The starting design is an antibody Fv that sits across a helix and the neighbouring strands of its target, a DUF3303 domain-containing protein from the Terrabacteria group. Every structure and binding effect described here is computed, not measured.

Target sequence: MLFHITHRHDESTCPLHDEELGNATFGTVLATLEANVDNVIGAWTDPAGHRVFFVVEASDATQILMGLWPIIPAGTADIVPVLDTAKMLAAREEKLKS

Starting design: VH: QVQLQQSDAELVKPGASVKISCKASGYTYPSYSRHWAKQKPEQGLEWIGYIISYADSIKYNEKFKGKATLTADKSSSTAYMQLNSLTSEDSAVYFCKRFLKPHWGQGTTLTVSS VL: DIQMTQSPASLSVSVGETVTITCRASENIYNGVAWYQQKQGKSPQLLVYAADFLVDGVPSRFSGSGSGTQYSLKINSLQSEDFGSYYCQHYNDNTYTFGGGTRLEIK

Binder residues carry H: or L: for the heavy or light chain, and target residues have no prefix. Numbering is sequential along each chain, not an antibody scheme. CDR-H1 lies against the strand around Asn39 to Ile41, while CDR-H3 and the light chain follow the helical stretch from Glu20 to Asn36. Each step mutates the baseline, meaning the best design so far.

Step 1 combines H:Tyr29→His and H:Pro30→Ile. The tyrosine rests against Leu2, Ile41, Glu57 and Asp84 and hydrogen-bonds to Asp84 and, through its backbone, Asn39. The proline only grazes the strand. Predicted binding is greatly reduced, and no reliable pose emerges. Histidine may cover the tyrosine's patch poorly, or isoleucine may crowd the loop.

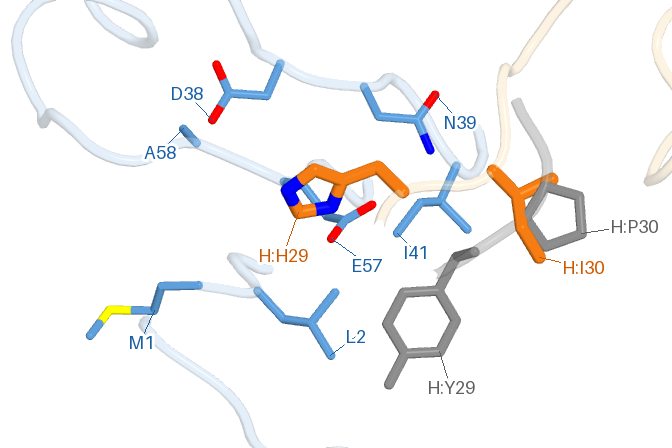
H:Tyr29→His and H:Pro30→Ile laid onto the earlier pose, with old side chains gray, new ones orange, and target residues including Leu2, Asn39 and Ile41 blue. The close-ups each come from a single predicted structure, whose polar contacts are dashed; the description keeps to bonds found in a majority of the models.

Step 2 makes H:Tyr32→Pro. This tyrosine contacts Leu30 and Val40 through Ala43, and shares a backbone hydrogen bond with Val40. The mutation is expected to hurt. The variant cannot be placed with confidence, but proline lacks both the aromatic ring and a backbone NH, so it probably pairs badly with a strand.

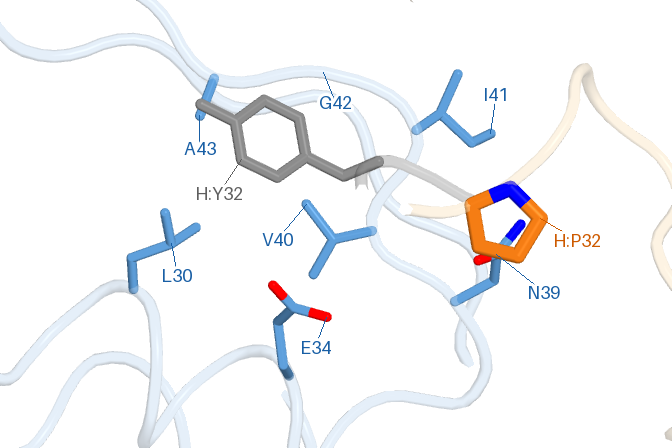
H:Tyr32→Pro laid onto the earlier pose, beside Leu30 and Val40 through Ala43.

Step 3 pairs H:Phe99→Arg with L:Tyr30→Met. The phenylalanine touches Ala31, and the tyrosine lies over Glu20, Asn23 and Ala24. The result is a far poorer predicted binder, with no dependable pose. Removing two rings from the helical face may be responsible, though their effects cannot be separated.

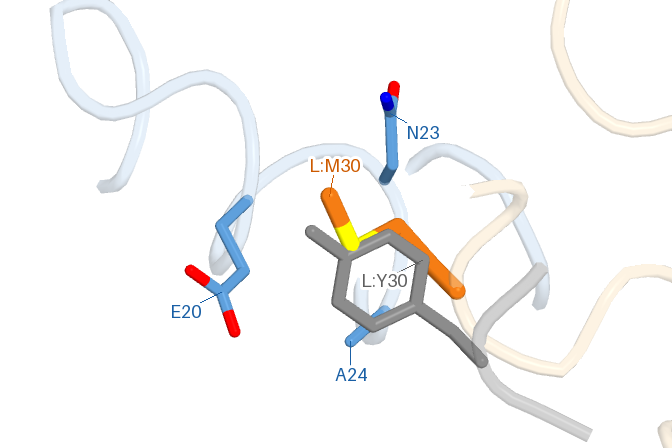
L:Tyr30→Met with Glu20, Asn23 and Ala24.

In step 4, H:Pro30→Ser and H:Tyr32→Asn replace the proline that skims the strand and the tyrosine that covers Leu30 and Val40 through Ala43. Predicted binding is sharply reduced, and the placement is uncertain. As in step 2, losing the large ring is a plausible cause, and serine may also loosen the loop.

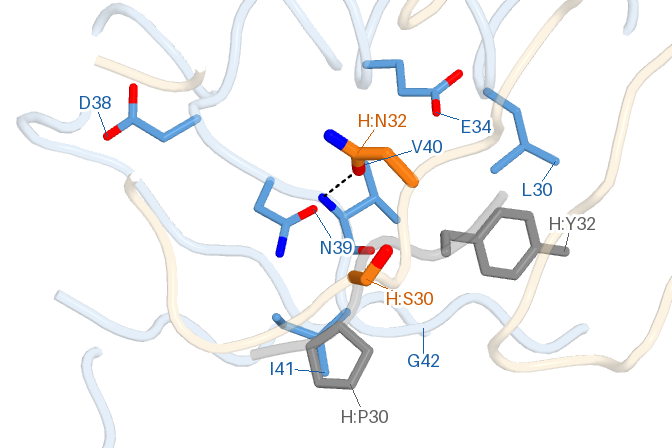
H:Tyr32→Asn and H:Pro30→Ser near Leu30, Val40 and Ile41.

Step 5 tries H:Phe99→Asn alone, replacing the CDR-H3 ring beside Ala31. Predicted binding is improved, and this becomes the baseline. The asparagine sits against Glu34 and hydrogen-bonds to it, suggesting that a compact amide suits this acidic neighbour better than a nonpolar ring does. The light chain also gains packing, with L:Tyr49 against Asn36, L:Phe53 against Met66 and L:Tyr91 against Thr28.

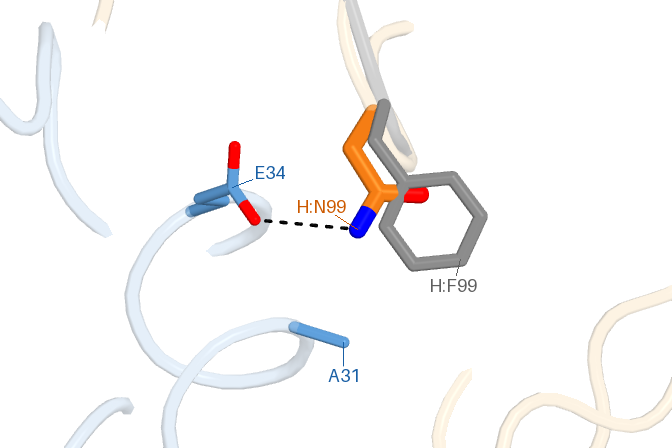
H:Phe99→Asn with Ala31 and Glu34.

Step 6 introduces H:Tyr54→Phe and L:Tyr91→Ser. The first tyrosine leans on Trp44 and hydrogen-bonds to the Ala43 backbone, while the second covers Thr28 and Ala31. The pair is expected to hurt badly, and no trustworthy pose results. Phenylalanine has no hydroxyl to offer Ala43 and serine has little bulk to offer the helix, so either loss could matter.

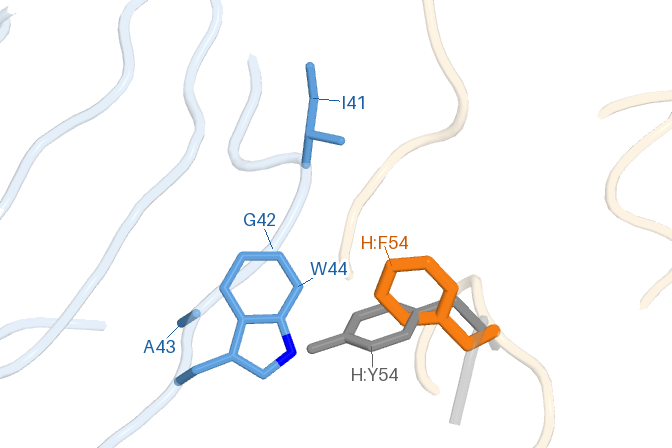
H:Tyr54→Phe beside Ala43 and Trp44.

Step 7 makes L:Asp93→Asn in CDR-L3, where the aspartate shares a backbone hydrogen bond with Gly27. Predicted binding is essentially unchanged, so the baseline stays. Asparagine keeps that bond and adds one to Asn23, which may do little more than replace a bond to water.

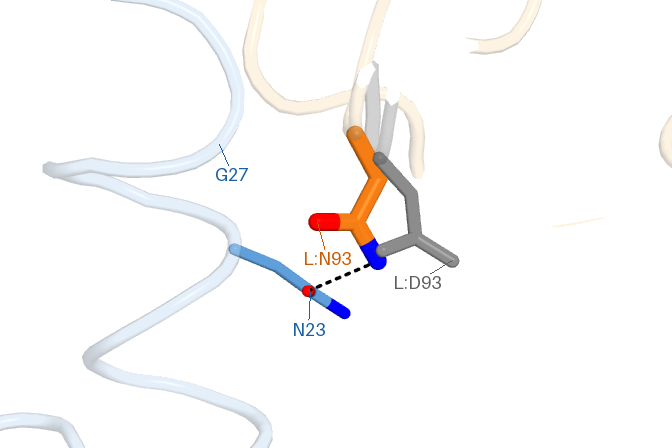
L:Asp93→Asn with Asn23 and Gly27.

Step 8 brings together H:Tyr29→Leu, L:Asn92→Gln and L:Asp93→His. The tyrosine spans the patch from Leu2 and Ile41 to Asp84, the asparagine touches Thr28 and bonds to the Asn23 backbone, and the aspartate pairs with Gly27. The variant is about as good a predicted binder as the baseline and is not kept. Leucine holds on to just Leu2 and Ile41, and H:Ser31 and H:Arg98 lose hydrogen bonds to Asn39. Both new light-chain residues press against Asn23 and bond to it. Hydrophobic contact may be enough at H:29, or light-chain gains may offset heavy-chain losses.

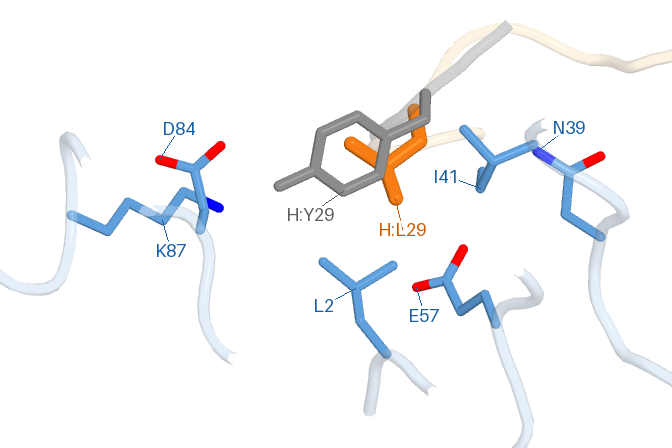
H:Tyr29→Leu among Leu2, Ile41, Glu57 and Asp84.

Step 9 combines H:Pro30→Ser, L:Tyr49→Thr and L:Phe53→Gln. The proline is marginal to the interface, the framework tyrosine contacts Ala35 and bonds to Asn36, and the phenylalanine meets Met66. Predicted binding is greatly reduced, without a credible pose. The smaller polar replacements may leave these helical surfaces uncovered, although serine could contribute too.

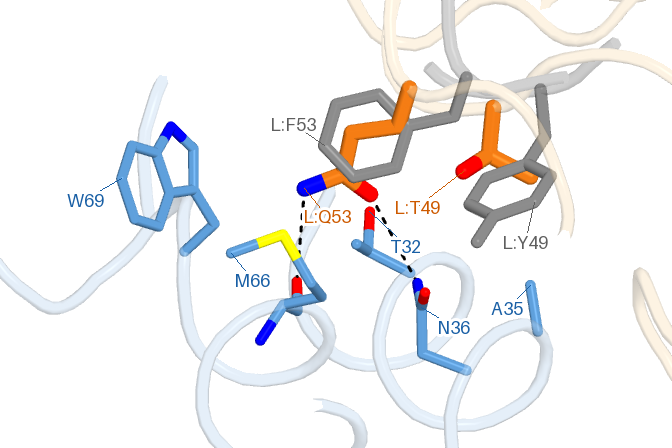
L:Tyr49→Thr and L:Phe53→Gln near Ala35, Asn36 and Met66.

Step 10 makes H:Pro30→Ala, H:Ile52→Ser and L:Asp93→Asn. The proline brushes the strand, the isoleucine has no lasting target contact, and the aspartate bonds to Gly27. This is a better predicted binder, and all three mutations are carried forward. L:Asn93 again bonds to Asn23, while neither new heavy-chain residue steadily touches the target. Nearby, H:Tyr54 gains contact with Glu34 and Val40, and H:Tyr27 with Asn39. H:Tyr32 gives up Leu30 and its Val40 bond, and H:Ser31 its Asn39 bond. Since L:Asp93→Asn alone was neutral, the heavy-chain mutations probably contribute by letting the loops settle differently.

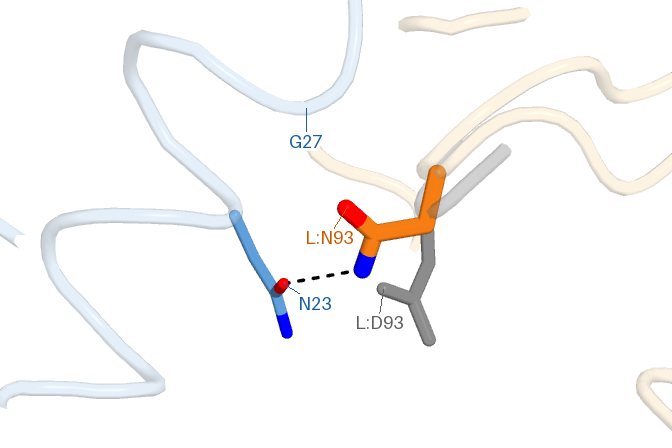
L:Asp93→Asn beside Asn23 and Gly27.

Step 11 pairs H:Ser31→Asn with L:Phe53→Met. The serine now scarcely reaches Asn39, and the phenylalanine rests on Met66 and Trp69. The pair is expected to help, and both enter the baseline. H:Asn31 lies against Asn39 and hydrogen-bonds to it, whereas methionine only grazes Met66 and L:Asn93 loses its bond to Asn23. The amide's longer reach is the likelier source of the gain, though neither mutation is tested alone.

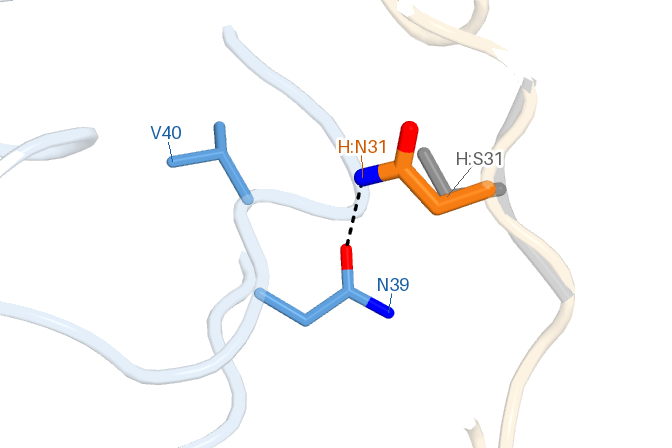
H:Ser31→Asn with Asn39 and Val40.

Step 12 tries H:Asn99→Lys and L:Tyr30→Gln. The asparagine bonds to Glu34, and the tyrosine covers Glu20, Asn23 and Ala24 while bonding to Glu20. Predicted binding is much reduced, and the pose changes. Lysine forms a salt bridge with Glu34, but glutamine makes only faint contact farther along the helix. As in step 3, a long cation may fit poorly at H:99, or the tyrosine may be needed to position the light chain. A new salt bridge evidently does not guarantee a predicted gain.

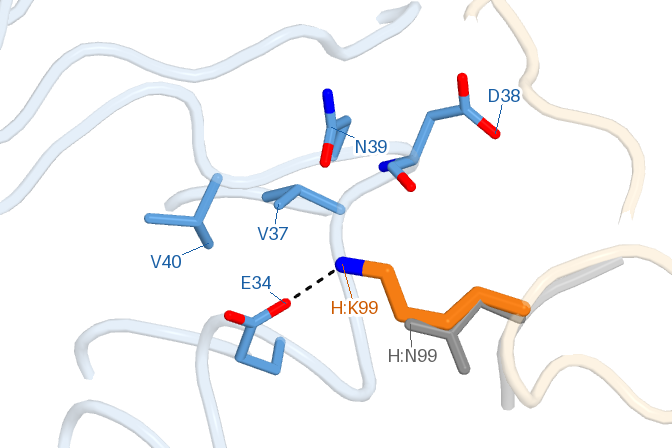
H:Asn99→Lys near Glu34, Val37 and Asp38, with the old binder laid onto the new pose.

Step 13 combines H:Tyr29→Asn with the reversion H:Asn31→Ser. The tyrosine still spans Leu2, Ile41, Glu57 and Asp84, and the asparagine bonds to Asn39. The variant is a poorer predicted binder. H:Asn29 touches Ile41 and bonds to Glu57 but loses Leu2 and Asp84, while serine hardly reaches Asn39. Both replacements seem too short to maintain the original contacts.

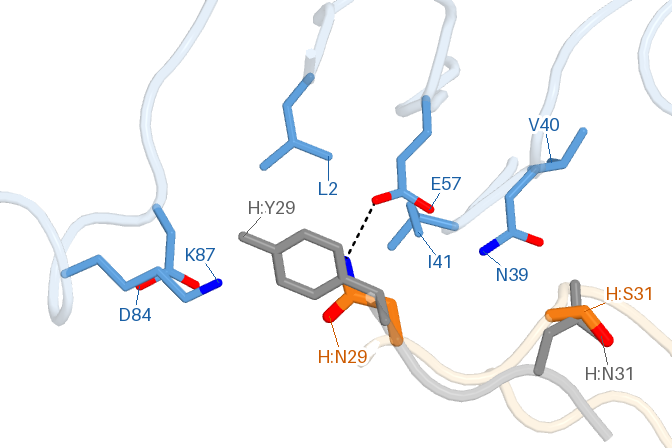
H:Tyr29→Asn and H:Asn31→Ser among Leu2, Asn39, Ile41, Glu57 and Asp84.

Step 14 makes H:Asn31→Thr and H:Asn99→Thr, replacing the amides that bond to Asn39 and Glu34, respectively. Together they are expected to hurt greatly. H:Thr31 loses the Asn39 bond, but H:Thr99 keeps the Glu34 bond and adds packing, and further contacts appear elsewhere. Threonine's branching may strain the loops, but the contacts do not explain so large a drop.

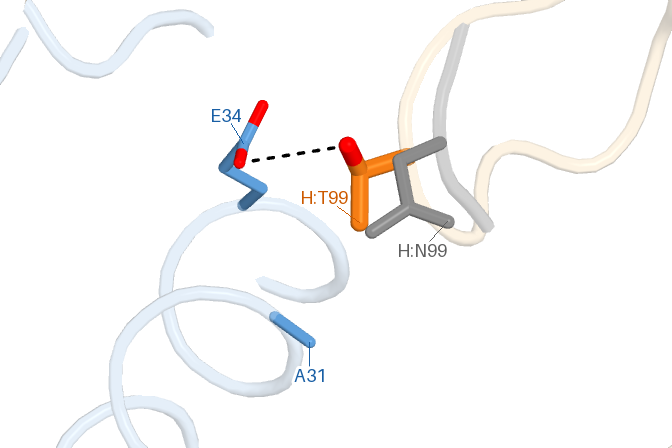
H:Asn99→Thr with Ala31 and Glu34.

Step 15 tests L:Tyr49→Leu, at a residue that touches Ala35 and hydrogen-bonds to Asn36. Predicted binding is reduced. Leucine keeps the Ala35 contact, and H:Lys101 gains one there, but the Asn36 bond disappears. This suggests that the tyrosine's reach and hydroxyl matter beyond simple hydrophobic packing.

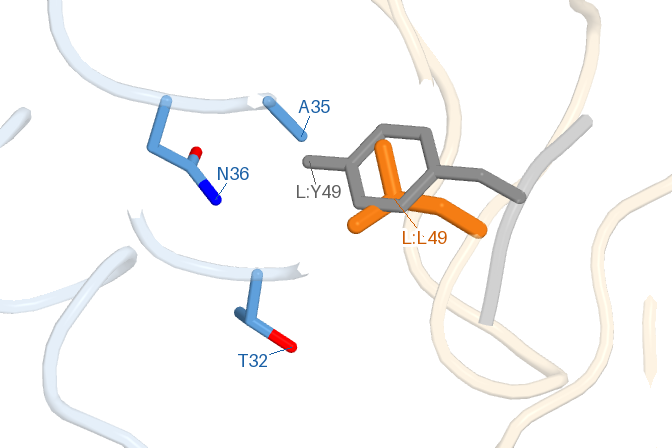
L:Tyr49→Leu beside Thr32, Ala35 and Asn36.

The best design is the baseline from step 11, carrying H:Pro30→Ala, H:Ser31→Asn, H:Ile52→Ser, H:Phe99→Asn, L:Phe53→Met and L:Asp93→Asn. It is a far better predicted binder than the starting design, though its interface is modelled with only moderate confidence.

Final design: VH: QVQLQQSDAELVKPGASVKISCKASGYTYANYSRHWAKQKPEQGLEWIGYISSYADSIKYNEKFKGKATLTADKSSSTAYMQLNSLTSEDSAVYFCKRNLKPHWGQGTTLTVSS VL: DIQMTQSPASLSVSVGETVTITCRASENIYNGVAWYQQKQGKSPQLLVYAADMLVDGVPSRFSGSGSGTQYSLKINSLQSEDFGSYYCQHYNNNTYTFGGGTRLEIK

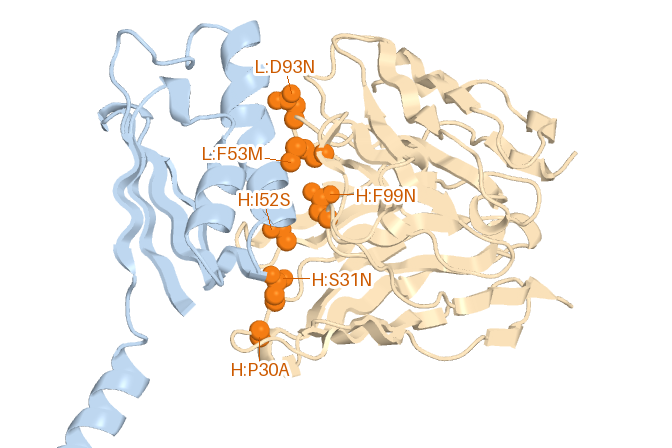
The whole final complex, with the target pale blue, the binder pale orange, and side chains that differ from the start as orange spheres.

Along this target's strands, the predictions favor a large side chain at H:29 that covers Leu2 and Ile41, either tyrosine or perhaps leucine, and an asparagine at H:31 that reaches Asn39. Along the helix, they favor asparagine at H:99 facing Glu34 and tyrosine at L:49 facing Asn36, both supported by single mutations. H:Tyr54, L:Tyr30 and L:Tyr91 also carry the interface and appear worth keeping, though each is changed only in combination. H:Leu100 and H:Lys101 contact the helix and its end but remain untested. The predictions argue against proline at H:32 and, less cleanly, against long cations at H:99, threonine at both H:31 and H:99, and exchanging interface tyrosines for small polar residues.